Q: What are the two sequences?

A: The target is universal stress protein G, possibly just one domain of it: MYKNILVPVDVYETSLADKALQHARFLAQSASGDIHLLHVMPKFSAELTRGFISDARKMDEYMINNSKEKLSDLVKKLNLPEERVHLHVRSGNVRDEVIKLADELAAGAIIVGSRNPNIQTHLLGSEAASIVRYAHVPVFVIR

The starting design is a 64-residue minibinder: SEEELARALQEAAEEAYENGISVSDAVEELYEEVGPDAILDYYGINTLKDVLEFLVEEIEEAKQ

Here is the predicted structure of the unmutated complex.
Amino acid sequence: MYKNILVPVDVYETSLADKALQHARFLAQSASGDIHLLHVMPKFSAELTRGFISDARKMDEYMINNSKEKLSDLVKKLNLPEERVHLHVRSGNVRDEVIKLADELAAGAIIVGSRNPNIQTHLLGSEAASIVRYAHVPVFVIR
Amino acid sequence: SEEELARALQEAAEEAYENGISVSDAVEELYEEVGPDAILDYYGINTLKDVLEFLVEEIEEAKQ
């Protein structure tokens, strides 16, 4: 049932993920399951590297690695069981990428945190509402 | 536009490299100068700070 649990994380506001990840750990532990962290970054236009030697691929790799490092730091900070945690970084629309990964994993649940209305990211608030509306699996909203 | 953002980021990266201005300050100045903008909102200030840091590192590598 909870063999794969998906937790969308904003790597720039990782404190908002604390409660969501603790709930994910509790549920995954009961099923000997895995926790999947997903950060969705915007698609970067090739124009952003115009005039530099590097191409857009090098910038994408840098941003992916940077985001994975932030996710890894969160796993360590919360003492999550590293052998059961998988880090994912994707580009595109937050709702779409979250739902797509949940379907690929056959995830038993998506666990999202909540946030004050002044959220500068699109992961929580309106994005959480969109995930609830369109997901094909149970969604937990952690307050 | 994307082209205007790219030019602004390139100029900010060159200024930060040459004058020692922090990446964080350079991006914050860009947001203040432009104000509300759909492209800036799409990327987000923290994402653009990391992009600018990448661009500064590329300038540093080019100059050894």
């Amino acid at each position: 049932m909870y063999k794969n649990i998906l937790v969308p994380v904003d790597v720039y506001e990782t404190s908002l993920a604390d409660k969501a990840l603790q709930h994910a750990r509790f549920l995954a532990q009961s099923a000997s399951g895995d926790i999947h962290l997903l950060h969705v970054m915007p698609k970067f236009s090739a124009e952003l590297t115009r005039g530099f030697i590097s191409d857009a691929r090098k910038m994408d790799e840098y941003m992916i690695n940077n985001s994975k490092e932030k996710l890894s730091d969160l796993v360590k900070k919360l003492n999550l069981p590293e052998e059961r945690v998988h880090l994912h970084v994707r580009s595109g629309n937050v709702r779409d990428e979250v739902i797509k990964l949940a379907d690929e994993l056959a995830a038993g649940a998506i666990i999202v945190g909540s946030r004050n209305p002044n959220i500068q990211t699109h992961l929580l608030g309106s994005e959480a509402a969109s995930i609830v509306r369109y997901a094909h699996v149970p969604v937990f909203v952690i307050r | 536009s994307e082209e205007e953002l790219a030019r602004a980021l390139q100029e900010a990266a060159e200024e930060a490299y040459e004058n020692g201005i922090s990446v964080s300050d350079a991006v914050e100045e860009l947001y203040e100068e432009v104000g509300p903008d759909a492209i800036l909102d799409y990327y987000g200030i923290n994402t653009l700070k990391d992009v600018l840091e990448f661009l500064v590192e590329e300038i540093e590598e080019a100059k050894q």

Q: Where does the binder sit?

A: On a stretch of target loop and helix from Pro42 to Lys70, plus Tyr12. The binder's first helix lies against target Glu47, Leu48 and Phe52, and its third against Pro42 through Ser45. Its fourth runs across target Tyr12, Phe44, Phe52, Met59, Tyr62 and Met63. Every structure and effect described here is a computational prediction, with nothing measured.

Q: Is the binder mutation E3Y a gain or a loss for binding?

A: A large predicted loss. Binder Glu3 sits near target Glu47, and tyrosine removes that pairing of like charges. Yet the mutant has no reliable docked position, so there are no contacts to explain why.

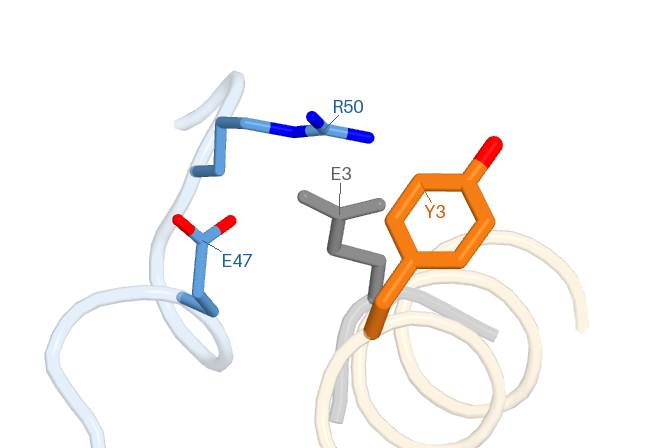
E3Y laid onto the earlier pose near Glu47 and Arg50, with the old side chain gray, the new one orange and target residues blue. These views use one predicted model apiece and draw its polar contacts as dashes; the description keeps to bonds found in a majority of the models.

Q: Is L5F bad news for binding?

A: No, good news: predicted binding rises. Like leucine, binder Phe5 rests against target Leu48, while binder Gln10 gains hydrogen bonds to the backbone of target Glu47 and Leu48. The larger ring may seat the first helix better. This mutant becomes the running best.

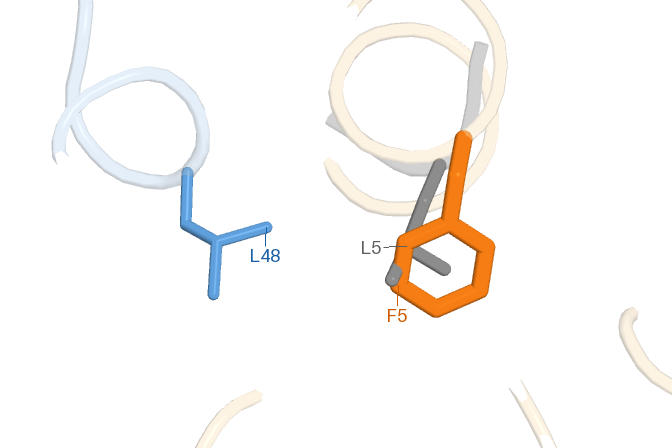
L5F beside target Leu48.

Q: Would L55W disrupt binding?

A: Yes, severely, in the prediction. Binder Leu55 nestles against target Phe52, whereas tryptophan meets Leu48 and Met59 instead. Binder Gln10 loses its backbone bonds, suggesting that the bulky ring pushes the interface out of alignment.

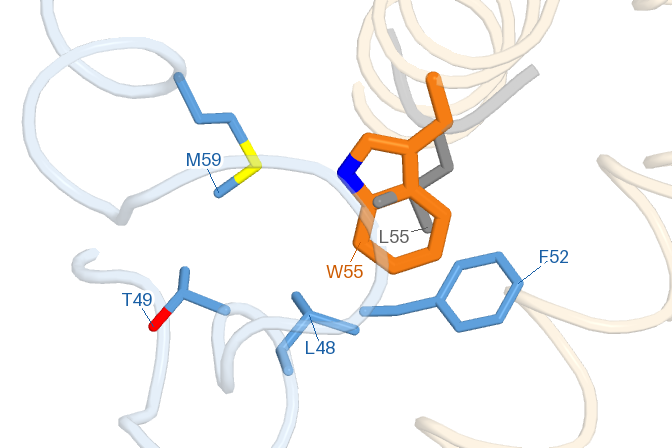
L55W among target Leu48, Phe52 and Met59.

Q: Does F54Y count as a gain or a loss?

A: A predicted loss. Tyrosine keeps binder Phe54's contacts with target Lys58, Met59 and Tyr62 and adds a hydrogen bond to Ser54. But binder Gln10 lets go of the target's Glu47 and Leu48 backbone, so accommodating the hydroxyl may cost more than it earns.

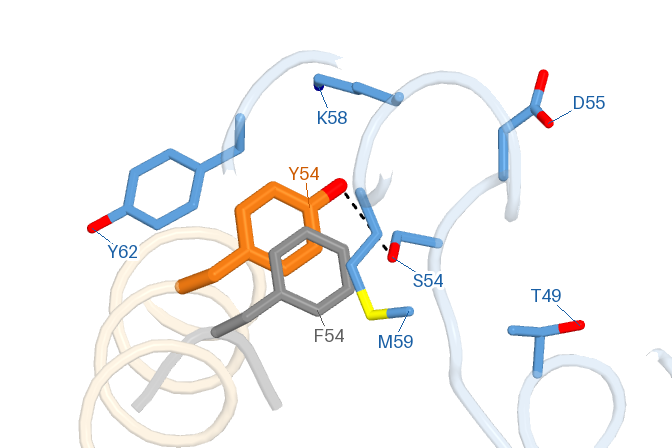
F54Y with target Ser54, Lys58, Met59 and Tyr62.

Q: Is E53D bad news?

A: Yes, binding is expected to suffer. Either acid at binder position 53 only grazes target Tyr62. Contacts slip elsewhere, including binder Tyr43's bond to the target's Ser45 backbone. Aspartate favors helices less than glutamate, which might unsettle the fourth helix.

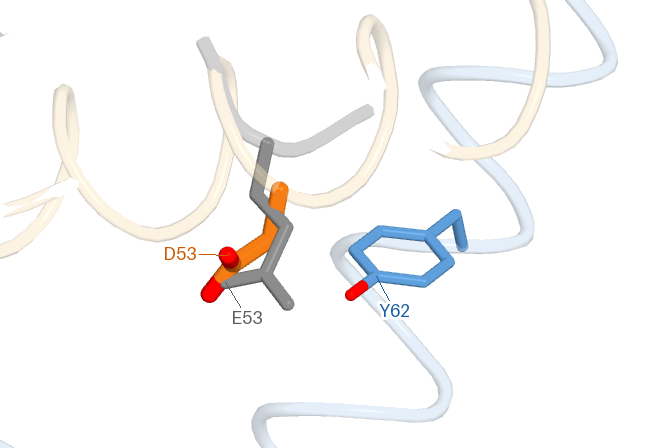
E53D near target Tyr62.

Q: Would S1G disrupt binding?

A: No, it enhances modelled binding. Neither serine nor glycine at the binder's tip has lasting contact with the target, so the contacts leave this unexplained. The running best is now L5F/S1G.

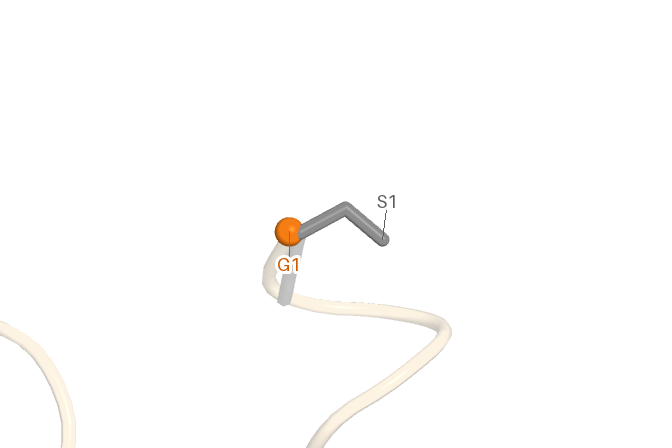
S1G, with no target residue close enough to draw.

Q: Gain or loss for I59D?

A: A large computed loss. Binder Ile59 leans on target Phe52, and aspartate gives up that contact, with binder Gln10 also losing backbone bonds. A short, charged side chain is probably a poor partner for this exposed ring.

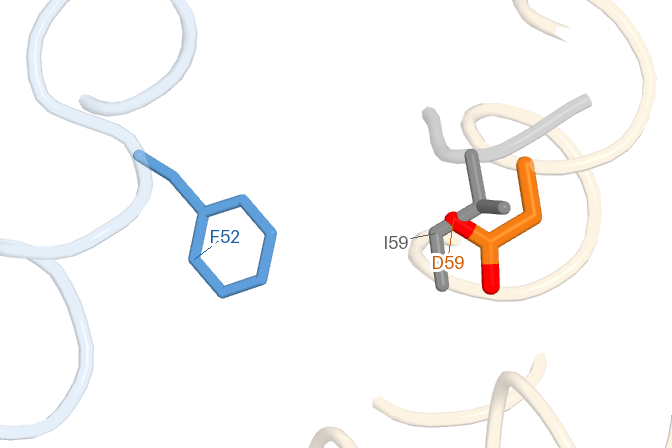
I59D beside target Phe52.

Q: Is E58M bad news for binding?

A: Yes, predicted binding suffers. In the running best, binder Glu58 touches target Phe52 and hydrogen-bonds to both the side chain and backbone of Ser54. Methionine still reaches that serine but makes neither bond, which likely accounts for the drop.

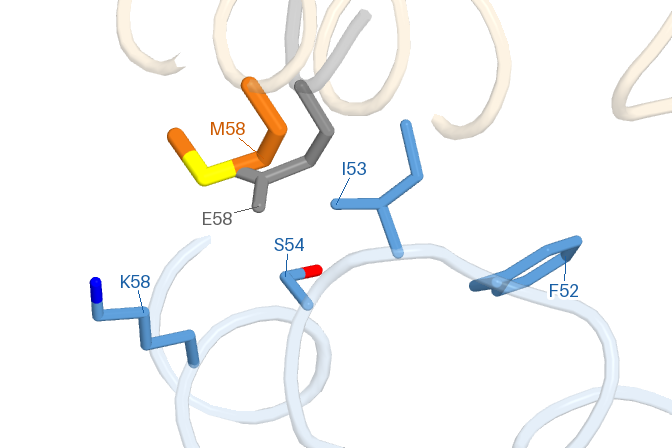
E58M near target Phe52, Ser54 and Lys58.

Q: Would E58K disrupt it?

A: Yes, binding is disrupted in the model. Lysine only brushes target Ser54 and cannot accept hydrogen bonds as glutamate does. Being long and polar is apparently not enough here.

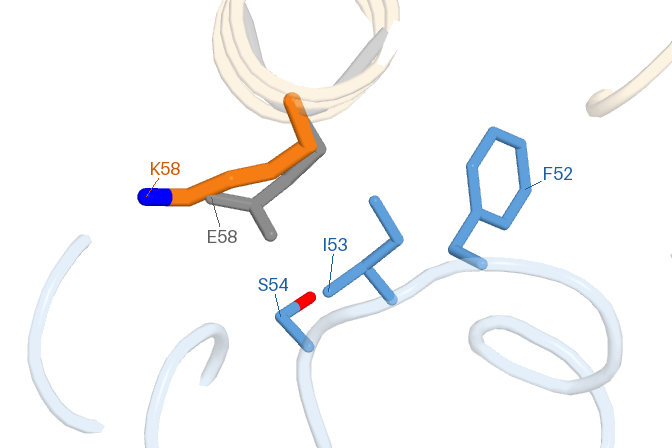
E58K near target Phe52, Ile53 and Ser54.

Q: Is F54L a gain or a loss?

A: A large loss, as predicted. Leucine keeps target Met59 and Tyr62 but trades Lys58 for Phe52, and binder Gln10's backbone bonds disappear. Taken with the tyrosine mutant, this suggests the spot suits a flat ring without a polar tip.

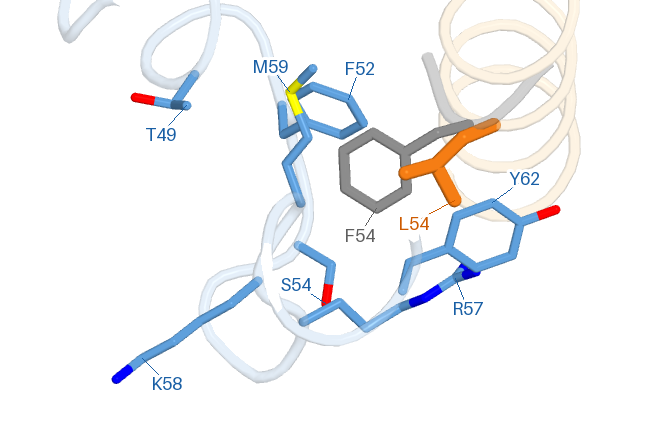
F54L among target Phe52, Lys58, Met59 and Tyr62.

Q: Does N46Q spell bad news?

A: Yes, computed binding falls. Binder Asn46 and the longer glutamine both lie against target Tyr12, and nothing else shifts, so the contacts offer no reason.

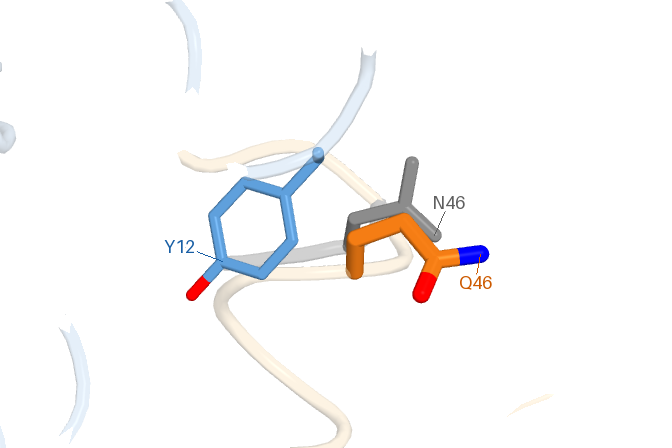
N46Q beside target Tyr12.

Q: Would E58P disrupt binding?

A: Yes, the predicted disruption is severe. No trustworthy complex emerges for this mutant. Proline cannot reproduce glutamate's bonds to target Ser54, and because it lacks a backbone NH, it may also bend the binder's fourth helix.

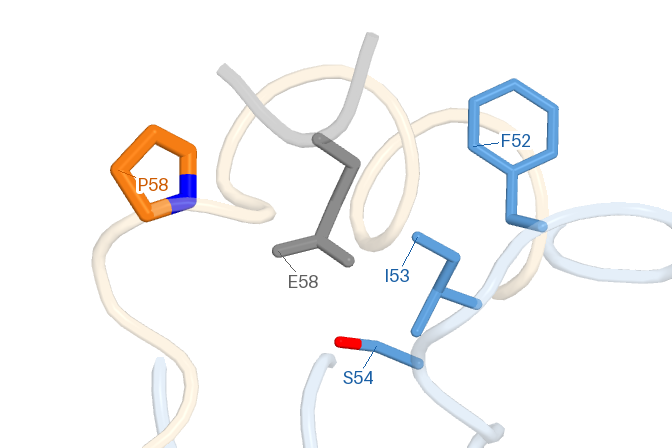
E58P laid onto the earlier pose near target Phe52, Ile53 and Ser54.

Q: Which is L55V, a gain or a loss?

A: A large modelled loss. Valine still touches target Phe52, but binder Ala6 parts from target Glu47 and binder Gln10 loses backbone bonds. With tryptophan also faring badly, leucine's particular size and shape seem to set the spacing here.

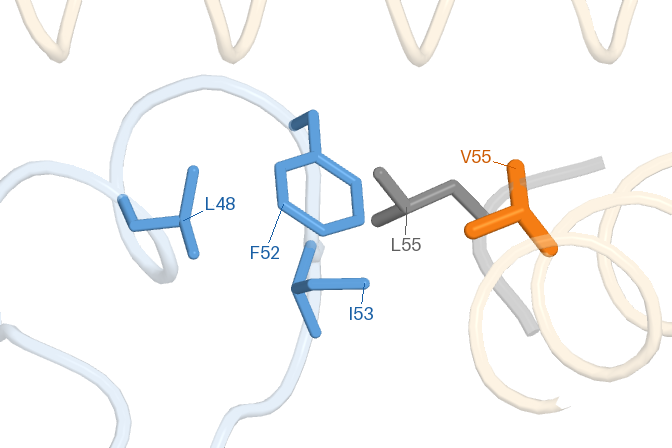
L55V with target Leu48, Phe52 and Ile53.

Q: Is E3N bad news?

A: Yes, predicted binding suffers badly. Binder Glu3 now rests against target Glu47 despite their shared charge, whereas asparagine hardly reaches it. Binder Phe5 and Gln10 lose their hold on target Leu48. Both neutral replacements fare poorly, so glutamate may help position the first helix, though how is unclear.

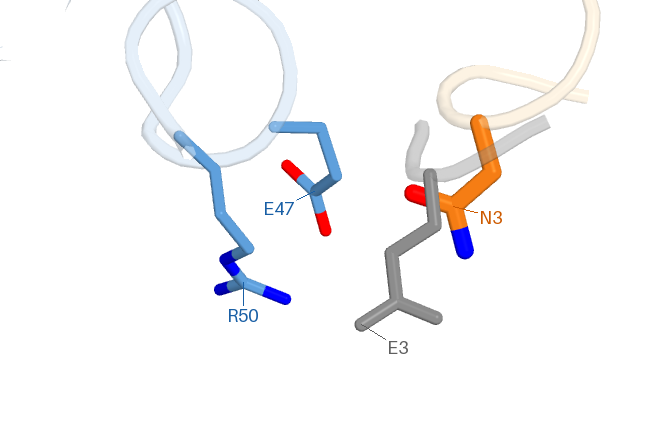
E3N near target Glu47 and Arg50.

Q: Would T47H disrupt binding?

A: No, predicted binding looks about the same. Histidine keeps binder Thr47's contacts with target Pro42 and Phe44, adds Tyr12, Met41 and Met63, and hydrogen-bonds to His39. There appears to be room here, but filling it brings no clear benefit, so the running best keeps threonine.

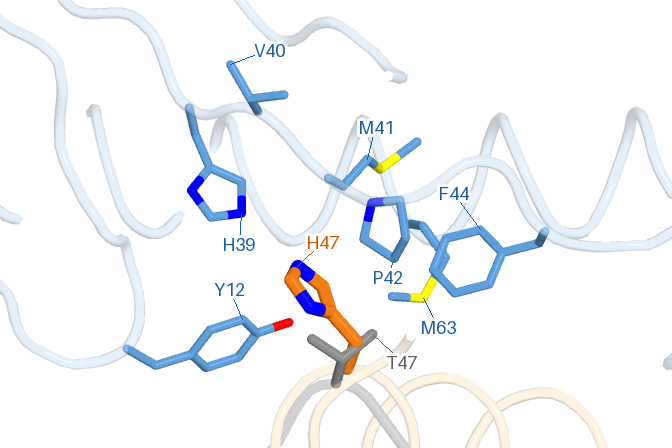
T47H among target Tyr12, His39, Met41, Pro42, Phe44 and Met63.

Q: Is E58L a gain or a loss?

A: A computed loss. Leucine touches target Ile53 in place of Phe52 and Ser54. As with methionine, nonpolar contact seems unable to replace glutamate's hydrogen bonds.

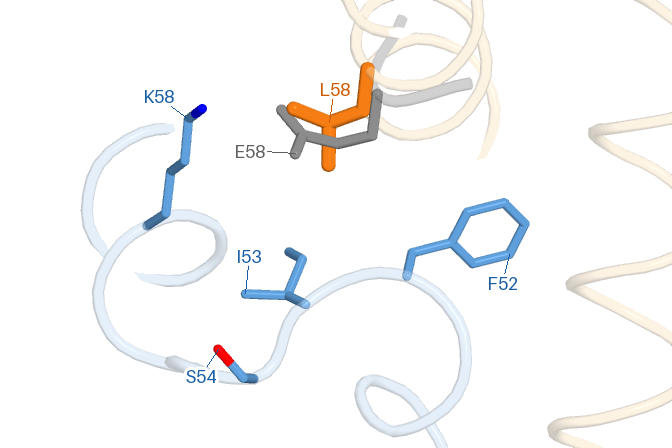
E58L near target Phe52, Ile53 and Ser54.

Q: Is Y31A bad news for binding?

A: No, good news: modelled binding rises. Position 31, in the binder's second helix, makes no persistent target contact with either residue. Binder Tyr43 takes over from Phe5 against target Leu48, so the effect may come indirectly through repacking of the helices. The running best becomes L5F/S1G/Y31A.

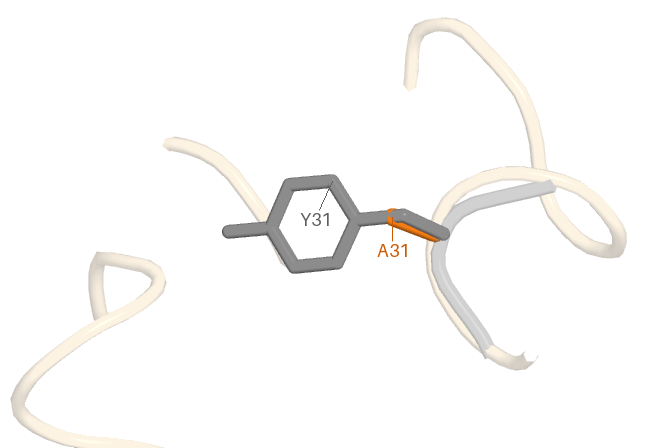
Y31A, with no target residue near enough to draw.

Q: On that background, would L55V disrupt binding?

A: Yes, the predicted disruption is again large. Valine keeps its contact with target Phe52, but binder Ala6 and Gln10 both lose touch with target Glu47. The shorter, branched side chain again appears to disturb the first helix's placement.

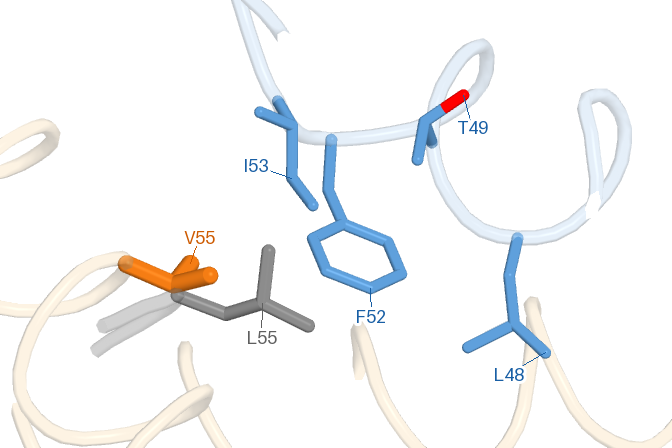
L55V with target Leu48, Thr49, Phe52 and Ile53.

Q: Which design comes out best overall?

A: L5F/S1G/Y31A, which is predicted to bind far better than the start, with a confidently modelled interface. Its sequence is: GEEEFARALQEAAEEAYENGISVSDAVEELAEEVGPDAILDYYGINTLKDVLEFLVEEIEEAKQ

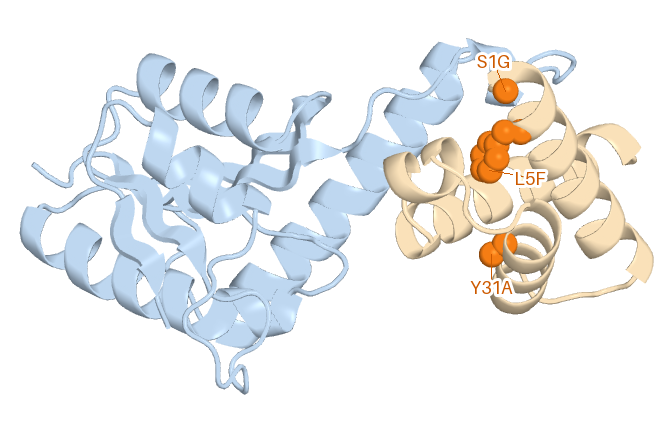
The final complex, with the target pale blue, the binder pale orange and the side chains changed by L5F/S1G/Y31A as orange spheres.

Q: What does this target want from a binder?

A: The predictions favor closely fitted nonpolar side chains on the fourth helix: binder Leu55 and Ile59 against target Phe52, and binder Phe54 against target Lys58, Met59 and Tyr62. They also favor glutamate at binder position 58, accepting a hydrogen bond from target Ser54.

Other modelled anchors are never mutated, so their importance is inferred. Binder Gln10 bonds to the backbone of target Glu47, Leu48 and Arg50, and many weaker mutants lose some of those bonds. Binder Tyr42 and Tyr43 cover target Pro42 through Ser45, and binder Val51 meets target Phe44 and Met63. Binder Asp50 bonds to target Tyr12 and Asn66 and forms a salt bridge with Lys70.

The favored Phe5, Gly1 and Ala31 make no steady target contact in the final complex, so their help is probably indirect. Binder position 47 tolerates threonine or histidine.

Q: And what should a binder avoid?

A: The predictions argue against resizing binder Leu55, replacing the Phe54 ring or adding a hydroxyl to it, putting aspartate at 59, and losing Glu58, especially to proline. They also disfavor the conservative-looking E53D and N46Q, and swapping binder Glu3 for tyrosine or asparagine despite the nearby like charge. Extra contacts alone do not guarantee better predicted binding.